# Designing a nanobody against a Carboxylicivirga OmpH family protein

Target, an OmpH family outer membrane protein from Carboxylicivirga: MKIYYTLVVVFLLAIGSVNAQQPMKFGHINSAEILQAMPELKAIEEQMEAEFEQKESQLMTMQQDLQTKQQSYQQDVESLSAAERQAREQELMELNQKVQNFYLLSQQQIQAKQNELQAPVIQKLQAAIQEVGDEEGFLYIFEMTSRVPVFASDKSIDVGALVKAKLGIQ

Starting nanobody, numbered sequentially along the chain: DVQLQESGGGLVQAGGSLRLSCAASGSTVSDLPMGWWRQAPGKEREFVARIILGSTTKLADSVKGRFTISIDSAENTLALQMNRLKPEDTAVYYCFARGLNPYWGQGTQVTVSS

Predicted structure:
């Protein structure tokens, strides 16, 4: 009687030990694809489009004004006094600086605006990925957009659908 | 100066797909607003797609849902994925970058047969 109980207990512990190991769970995602599906991005695209068109239109107007004044100076230069030439050349230099400064500032403003508008949307996506990882027991979820993973087997789980469901999108 | 070189054009049947590529030198593709324009025979050049600083995109209404614009930072290229192509998409496709002055590629021919 005691020998049989001892053997049964050891056997049950051995069965339990075999079943105690869980395979490591790995996932992967194309987060750029999910981001593009988020409805918040449409409003951002409209605002960024308006910002870009405003800056581009203003730049083109300034460049056309500079070009017109340069052509006018080239036509007039032989008939101008030395003082008139100096004044016109100073105007052209100042306008050229203004055009260059507007371009550089515009590029900075467009980039800053994009980052400001996208930051909360990216944070929402990252939170959704975190929630899926925690709830589904993933060890890692790899970003495929980075191209650091050069291969994902069918043992790696594409979490795109789970993350979309978390975000309430199709 | 920025130099742009298109590739990936060709002949395809209606309903087919093509992927255009634009290799950039003299700038990083994510640093400039970039895009694609096209010109059909006898028509004005028309807007197709734009990507602002590698992220925010706009597509012309005629290509929405069929075309996708993207960048590949590792290759420093701009791409246009064209799906469900129609004969009306037949044109020379030009890569565009907005620096202080606009930069244009030489174009790549796309022909969609019926």
């Amino acid at each position: 009687m005691k020998i049989y109980y001892t053997l049964v207990v050891v056997f049950l512990l051995a069965i339990g030990s075999v079943n105690a190991q869980q395979p490591m769970k790995f996932g992967h995602i194309n987060s750029a694809e999910i981001l593009q599906a988020m409805p918040e991005l449409k409003a951002i695209e409209e605002q960024m489009e308006a910002e870009f068109e405003q800056k581009e239109s203003q730049l083109m107007t300034m460049q056309q004004d500079l070009q017109t004044k340069q052509q006018s100076y080239q036509q007039d230069v032989e008939s101008l006094s030395a003082a008139e030439r100096q004044a016109r050349e100073q105007e052209l230099m100042e306008l050229n600086q203004k055009v260059q400064n507007f371009y550089l500032l515009s590029q900075q403003q467009i980039q800053a605006k994009q980052n400001e508008l996208q930051a909360p949307v990216i944070q929402k996506l990252q939170a959704a990925i975190q929630e899926v990882g925690d709830e589904e027991g993933f060890l890692y979820i790899f970003e495929m957009t980075s191209r650091v993973p050069v291969f994902a087997s069918d043992k790696s789980i594409d979490v795109g659908a789970l993350v979309k469901a978390k975000l309430g999108i199709q | 100066d920025v130099q742009l070189q298109e590739s990936g054009g060709g002949l395809v049947q209606a309903g087919g797909s093509l992927r255009l590529s634009c290799a950039a030198s003299g700038s990083t593709v994510s640093d400039l607003p970039m895009g694609w324009w096209r010109q059909a025979p006898g028509k004005e050049r028309e807007f197709v797609a734009r990507i602002i600083l590698g992220s925010t995109t706009k597509l012309a209404d005629s290509v929405k849902g069929r075309f996708t614009i993207s960048i590949d930072s590792a290759e420093n290229t701009l791409a246009l994925q064209m799906n469900r192509l129609k004969p009306e998409d037949t044109a020379v496709y030009y890569c565009f970058a907005r620096g202080l002055n606009p930069y244009w590629g030489q174009g790549t021919q796309v022909t969609v047969s019926s």

All structures and effects on binding are computed estimates that have not been tested experimentally.

## L100Y

In the starting design, the first reference, binder L100 in CDR3 packs against target Y103 and hydrogen bonds through its backbone to target Q63. L100Y is predicted to improve affinity and becomes the reference.

Tyrosine keeps these contacts, adds a backbone hydrogen bond to target Y103 and extends its packing to Q63, V99 and Q100. Binder R98 trades its hydrogen bond to target Q63 for packing against E56. The broad ring probably covers this partly polar helical surface more fully than leucine does.

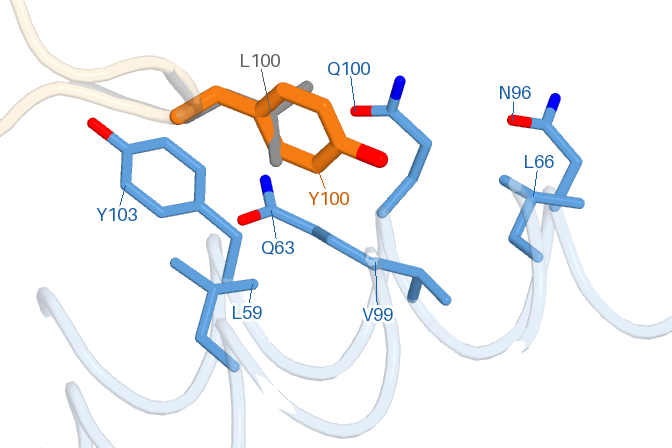
L100Y beside target Q63, V99, Q100 and Y103, with the old side chain gray, the new one orange and target residues blue. Here and below, any dashes link polar atoms that lie close in one sampled model; a bond that most other predictions lack is treated as absent in the text.

## D31N+R98K

Binder D31 in CDR1 only grazes target Q107, while R98 in CDR3 lies against target F52 and E56 and forms a salt bridge with the latter. Compared with the reference, D31N+R98K is predicted to reduce affinity sharply.

No reliable bound structure emerges. Lysine keeps the charge but lacks arginine's flat guanidinium group, which may matter here, although D31N could also contribute.

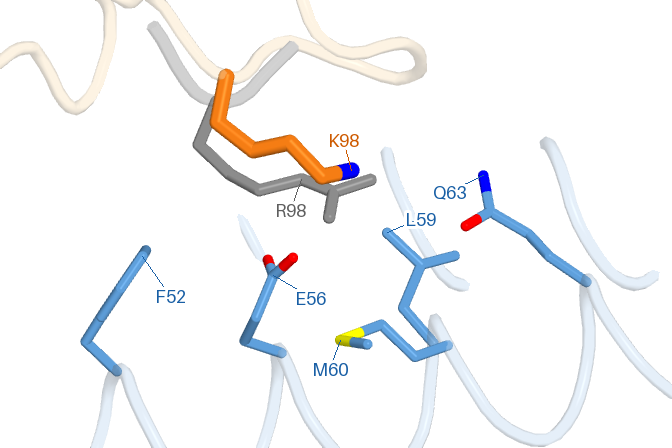
R98K with target F52, E56, L59 and Q63.

## L53S+Y100P

Binder L53 in CDR2 rests on target I110 and Q111, and Y100 covers target Q63, V99, Q100 and Y103. L53S+Y100P makes the nanobody bind worse in the prediction.

Serine exchanges leucine's packing for a hydrogen bond to target Q114. Proline gives up the packing on target Q63 and V99 and the hydrogen bond to Y103. Both side chains are smaller, so reduced surface coverage is a plausible cause, despite some new contacts elsewhere.

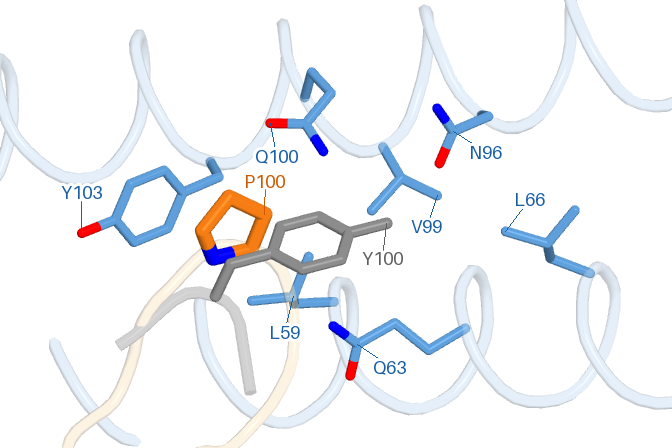
Y100P with target Q63, V99, Q100 and Y103.

## R50Q

Binder R50 in CDR2 forms a salt bridge with target E49 and packs against F52. Relative to the reference, R50Q is expected to give a much poorer binder.

The variant has no dependable docked position. Glutamine is shorter and neutral, and probably cannot match arginine's combination of reach and charge where an aromatic ring sits among glutamates.

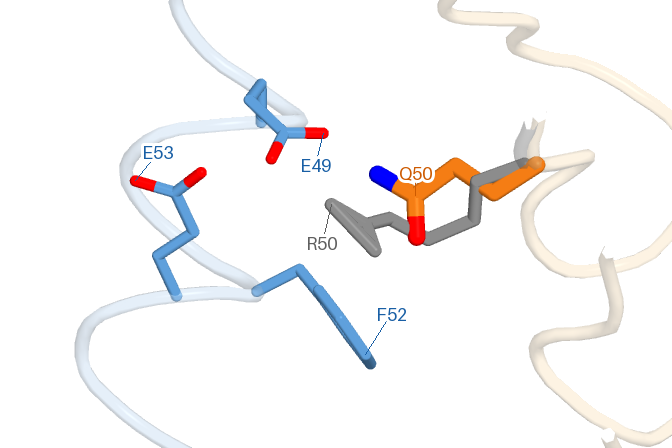
R50Q, overlaid on the reference pose, with target E49, F52 and E53.

## F96V

Binder F96, at the base of CDR3, makes only marginal contact with target E56. The prediction for F96V is a large loss of affinity.

The binding mode becomes uncertain, which so slight a contact does not explain. The large ring may instead support the nanobody's own loop conformation.

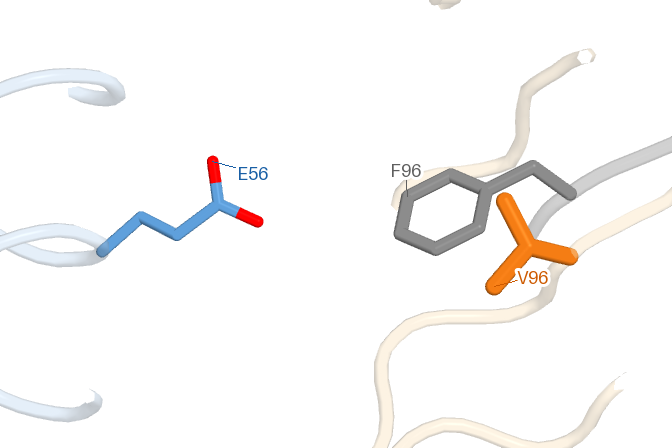
F96V with target E56.

## T57V+Y100F

Binder T57 in CDR2 just brushes target E45, while Y100 lies on the patch from target Q63 to Y103. T57V+Y100F is predicted to weaken binding.

Valine remains peripheral. Phenylalanine still packs on target V99, Q100 and Y103, but loses the packing on Q63 and the backbone hydrogen bond to Y103. Binder I52 also loses contact with target M48. Tyrosine's hydroxyl may help seat the ring among polar neighbors, though the pair does not isolate that effect.

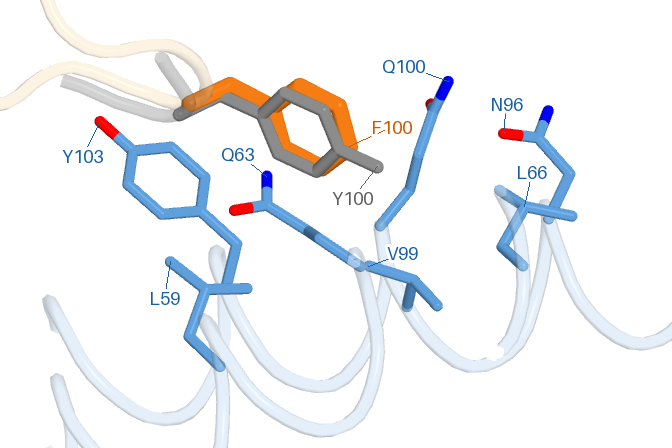
Y100F with target Q63, V99, Q100 and Y103.

## I52H

Binder I52 in CDR2 packs against target M48 and F52. With I52H, the nanobody is expected to bind far worse.

No convincing complex is obtained. Methionine and phenylalanine offer a nonpolar surface, which probably suits a branched hydrocarbon better than a flat, polar imidazole.

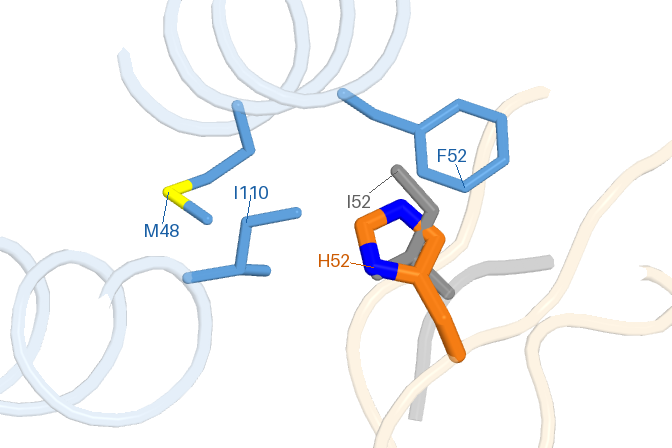
I52H with target M48, F52 and I110.

## T56N+Y100L

Binder T56 in CDR2 packs on target E45 and M48 and hydrogen bonds to Q114, while Y100 sits against the target's Y103 patch. T56N+Y100L gives a much poorer predicted binder than the reference.

The variant cannot be placed with confidence. Restoring leucine undoes the earlier gain, but the starting design docks with leucine, so asparagine may also fit the threonine site poorly.

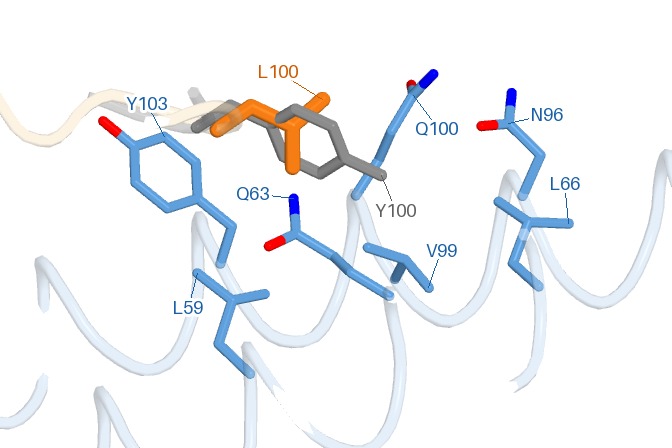
Y100L with target Q63, V99, Q100 and Y103.

## R50G+F96H

Binder R50 engages target E49 and F52, whereas F96 scarcely reaches target E56. For R50G+F96H, the computed result is a steep fall in affinity.

The bound arrangement is unresolved. Glycine removes the arginine side chain entirely, and histidine puts a smaller, polar ring beneath CDR3. Earlier single substitutions at both positions suggest that either could be responsible.

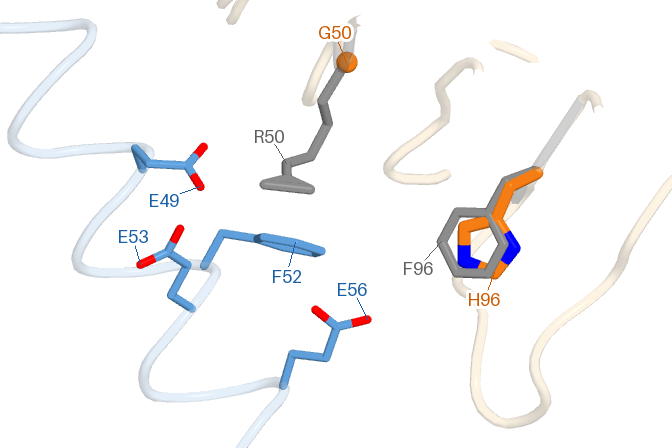
R50G+F96H, overlaid on the reference pose, with target E49, F52, E53 and E56.

## P33M+F96Y

Binder P33 in CDR1 packs against target F52, and F96 lies at the fringe near target E56. P33M+F96Y is predicted to lower affinity relative to the reference.

Methionine still meets target F52, but binder R50 no longer does, and new hydrogen bonds to target Q63 and Q107 evidently do not compensate. The longer side chain may crowd the arginine. Tyrosine remains marginal to the interface, and the surviving pose is consistent with position 96 needing a large ring.

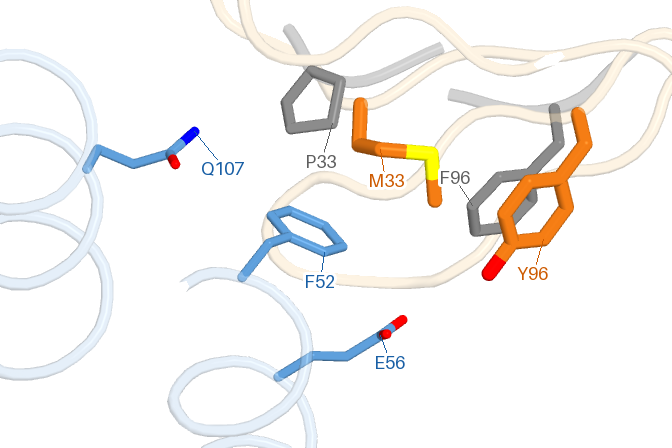
P33M+F96Y with target F52, E56 and Q107.

## T57V+K58N

In CDR2, binder T57 grazes target E45, while K58 packs on target E49 and forms salt bridges with E49 and E53. T57V+K58N makes the nanobody bind better in the prediction and becomes the reference, retaining L100Y.

Valine stays at the edge. Asparagine keeps the packing on target E49 and hydrogen bonds to the backbone of E45. The lysine salt bridges disappear, as do the bridge from binder R50 to target E49 and the hydrogen bond from binder Y100 to target Y103. A short amide anchored to the backbone may be worth more than flexible, exposed ion pairs, but valine's share cannot be separated.

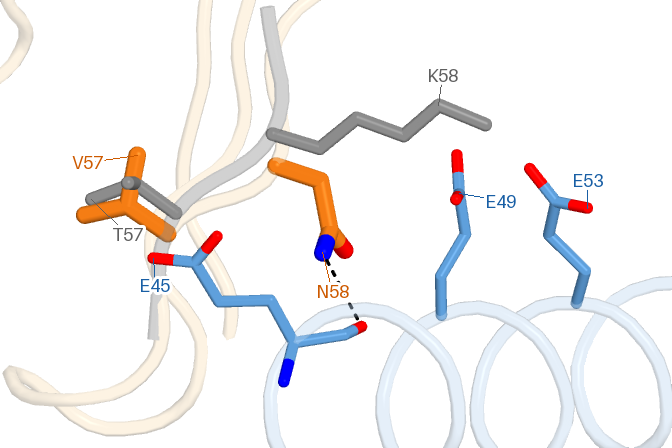
T57V+K58N with target E45, E49 and E53.

## T56I

Binder T56 packs on target E45 and M48 and now hydrogen bonds to Q114 through both backbone and side chain. Relative to the new reference, T56I is expected to make a far poorer binder.

No trustworthy pose remains. Isoleucine preserves the branching but adds bulk and removes the hydroxyl. Together with the asparagine variant, this suggests a tight site suited to a small hydrogen-bonding group.

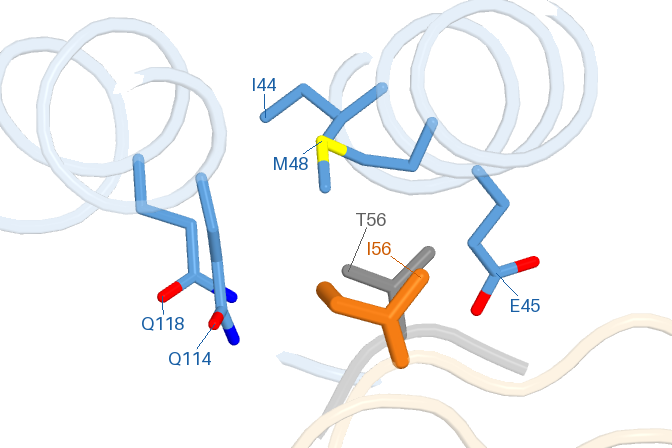
T56I with target E45, M48, Q114 and Q118.

## S55T+T56S

Binder S55 in CDR2 lies against target Q114 and hydrogen bonds to Q118, next to T56 and its contacts with target E45, M48 and Q114. The prediction for S55T+T56S is a loss of affinity.

T55 hydrogen bonds to both target glutamines. S56 keeps M48 and the side-chain bond to Q114, but loses E45 and the backbone bond. Binder N58 also releases the target backbone. The methyl group at position 56 may help position this stretch of loop, though both substitutions could contribute.

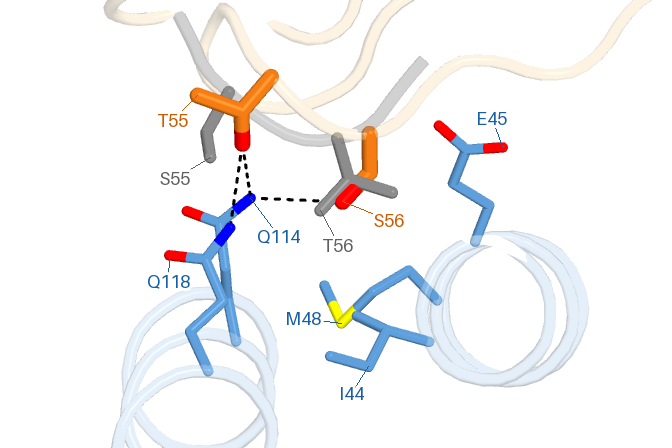
S55T+T56S with target E45, M48, Q114 and Q118.

## R50M+Y100L

Binder R50 now packs on target F52 without a salt bridge. Y100 packs on target V99, Q100 and Y103, with a backbone hydrogen bond to Q63. R50M+Y100L is predicted to reduce affinity greatly.

Docking is inconclusive. Methionine offers length without a guanidinium group and may be an inadequate replacement, but the return to leucine confounds the comparison.

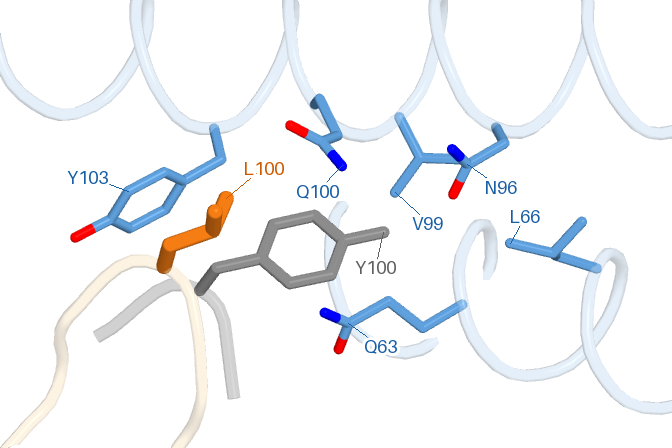
Y100L, overlaid on the reference pose, with target Q63, V99, Q100 and Y103.

## L32Y+R50I

Binder L32 in CDR1 lightly touches target Y103 and Q107, while R50 rests on target F52. With L32Y+R50I, the nanobody is expected to bind much worse.

As with every other replacement of R50, no well-defined complex results. Arginine's shape or its charge near the acidic helix may matter even without a direct salt bridge, although the bulkier Y32 could also disturb CDR1.

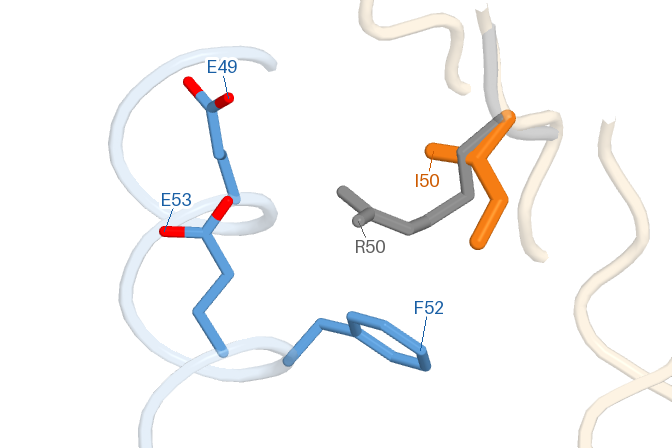
R50I, overlaid on the reference pose, with target E49, F52 and E53.

## D31N+N58Y

Binder D31 skims target Q107, and N58 packs on target E49 while hydrogen bonding to the E45 backbone. D31N+N58Y gives a poorer predicted binder than the reference.

N31 remains peripheral. Y58 packs on target E46 and E49 but lacks the bond to E45, and binder T56 loses its backbone bond to target Q114. Binder R50 regains its salt bridge, yet the outcome suggests that precise hydrogen bonding counts for more here. Because D31N is compatible with a pose, R98K looks the likelier cause of the earlier D31N+R98K result.

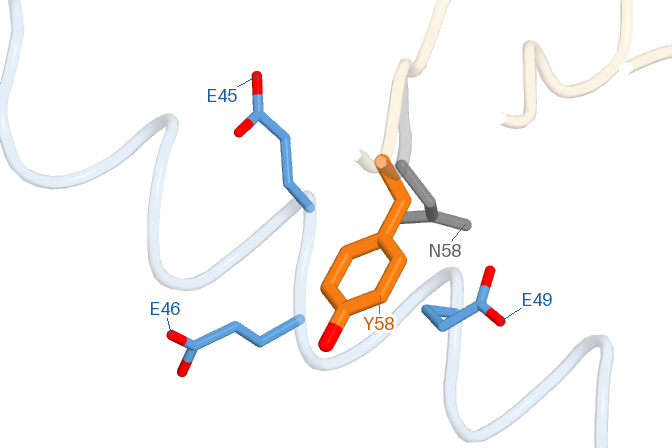
N58Y with target E45, E46 and E49.

## R98N+N101T

In CDR3, binder R98 packs on target F52 and E56 and forms a salt bridge with E56, while N101 hardly contacts target Q63. The computed outcome for R98N+N101T is a large drop in affinity.

N98 still reaches target F52, but offers E56 only a neutral hydrogen bond. T101 stays marginal, and binder Y100 gains a hydrogen bond to target N96. Taken with the lysine variant, this points to a need for both arginine's charge and its shape, although neither substitution is tested alone.

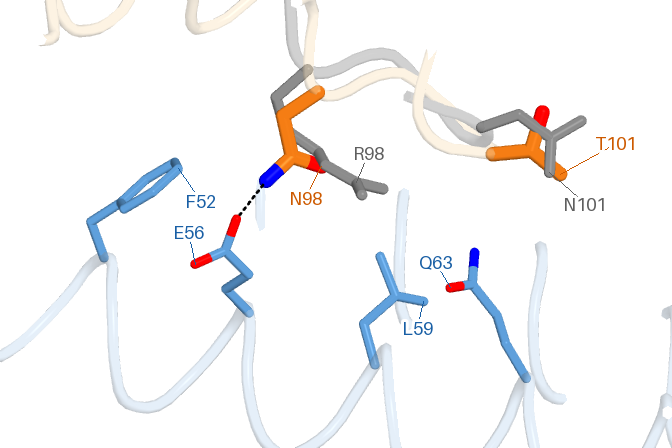
R98N+N101T with target F52, E56, L59 and Q63.

## The final design

The best design carries T57V+K58N+L100Y. It is predicted to bind far better than the starting nanobody, with moderate confidence in the modeled interface.

Final sequence: DVQLQESGGGLVQAGGSLRLSCAASGSTVSDLPMGWWRQAPGKEREFVARIILGSTVNLADSVKGRFTISIDSAENTLALQMNRLKPEDTAVYYCFARGYNPYWGQGTQVTVSS

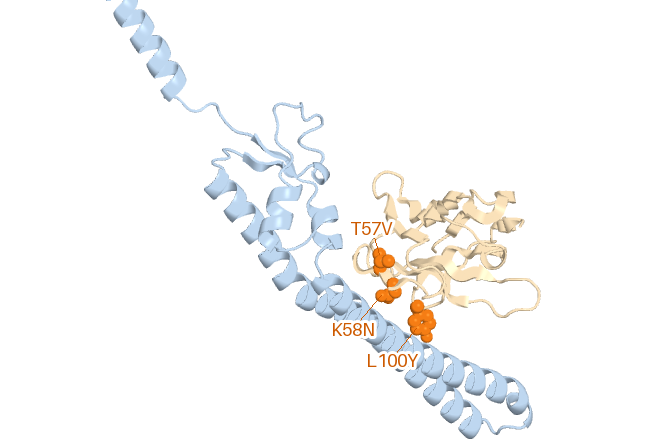
The final complex, with the target pale blue, the binder pale orange and side chains that differ from the start shown as orange spheres.

## What the predictions favor

This target favors close packing around its M48 and F52, flanked by well-placed polar groups. Binder P33, R50 and R98 gather around target F52, with R98 also pairing with E56, while nonpolar I52 and L53 rest on target M48 and Q111, respectively. Small hydroxyl side chains at binder positions 55 and 56 suit target Q118 and Q114, with serine followed by threonine preferred. Asparagine at binder position 58, alongside V57, reaches the target's E45 backbone. Tyrosine at binder position 100 best covers target V99, Q100 and Y103.

The predictions argue against replacing R50 or R98, putting a polar ring at binder position 52, enlarging T56, or shrinking Y100. They also favor keeping F96, despite its slight contact with the target. Extra salt bridges are not a goal in themselves: on this acidic surface, fit and hydrogen-bond placement appear to matter more than adding charge pairs.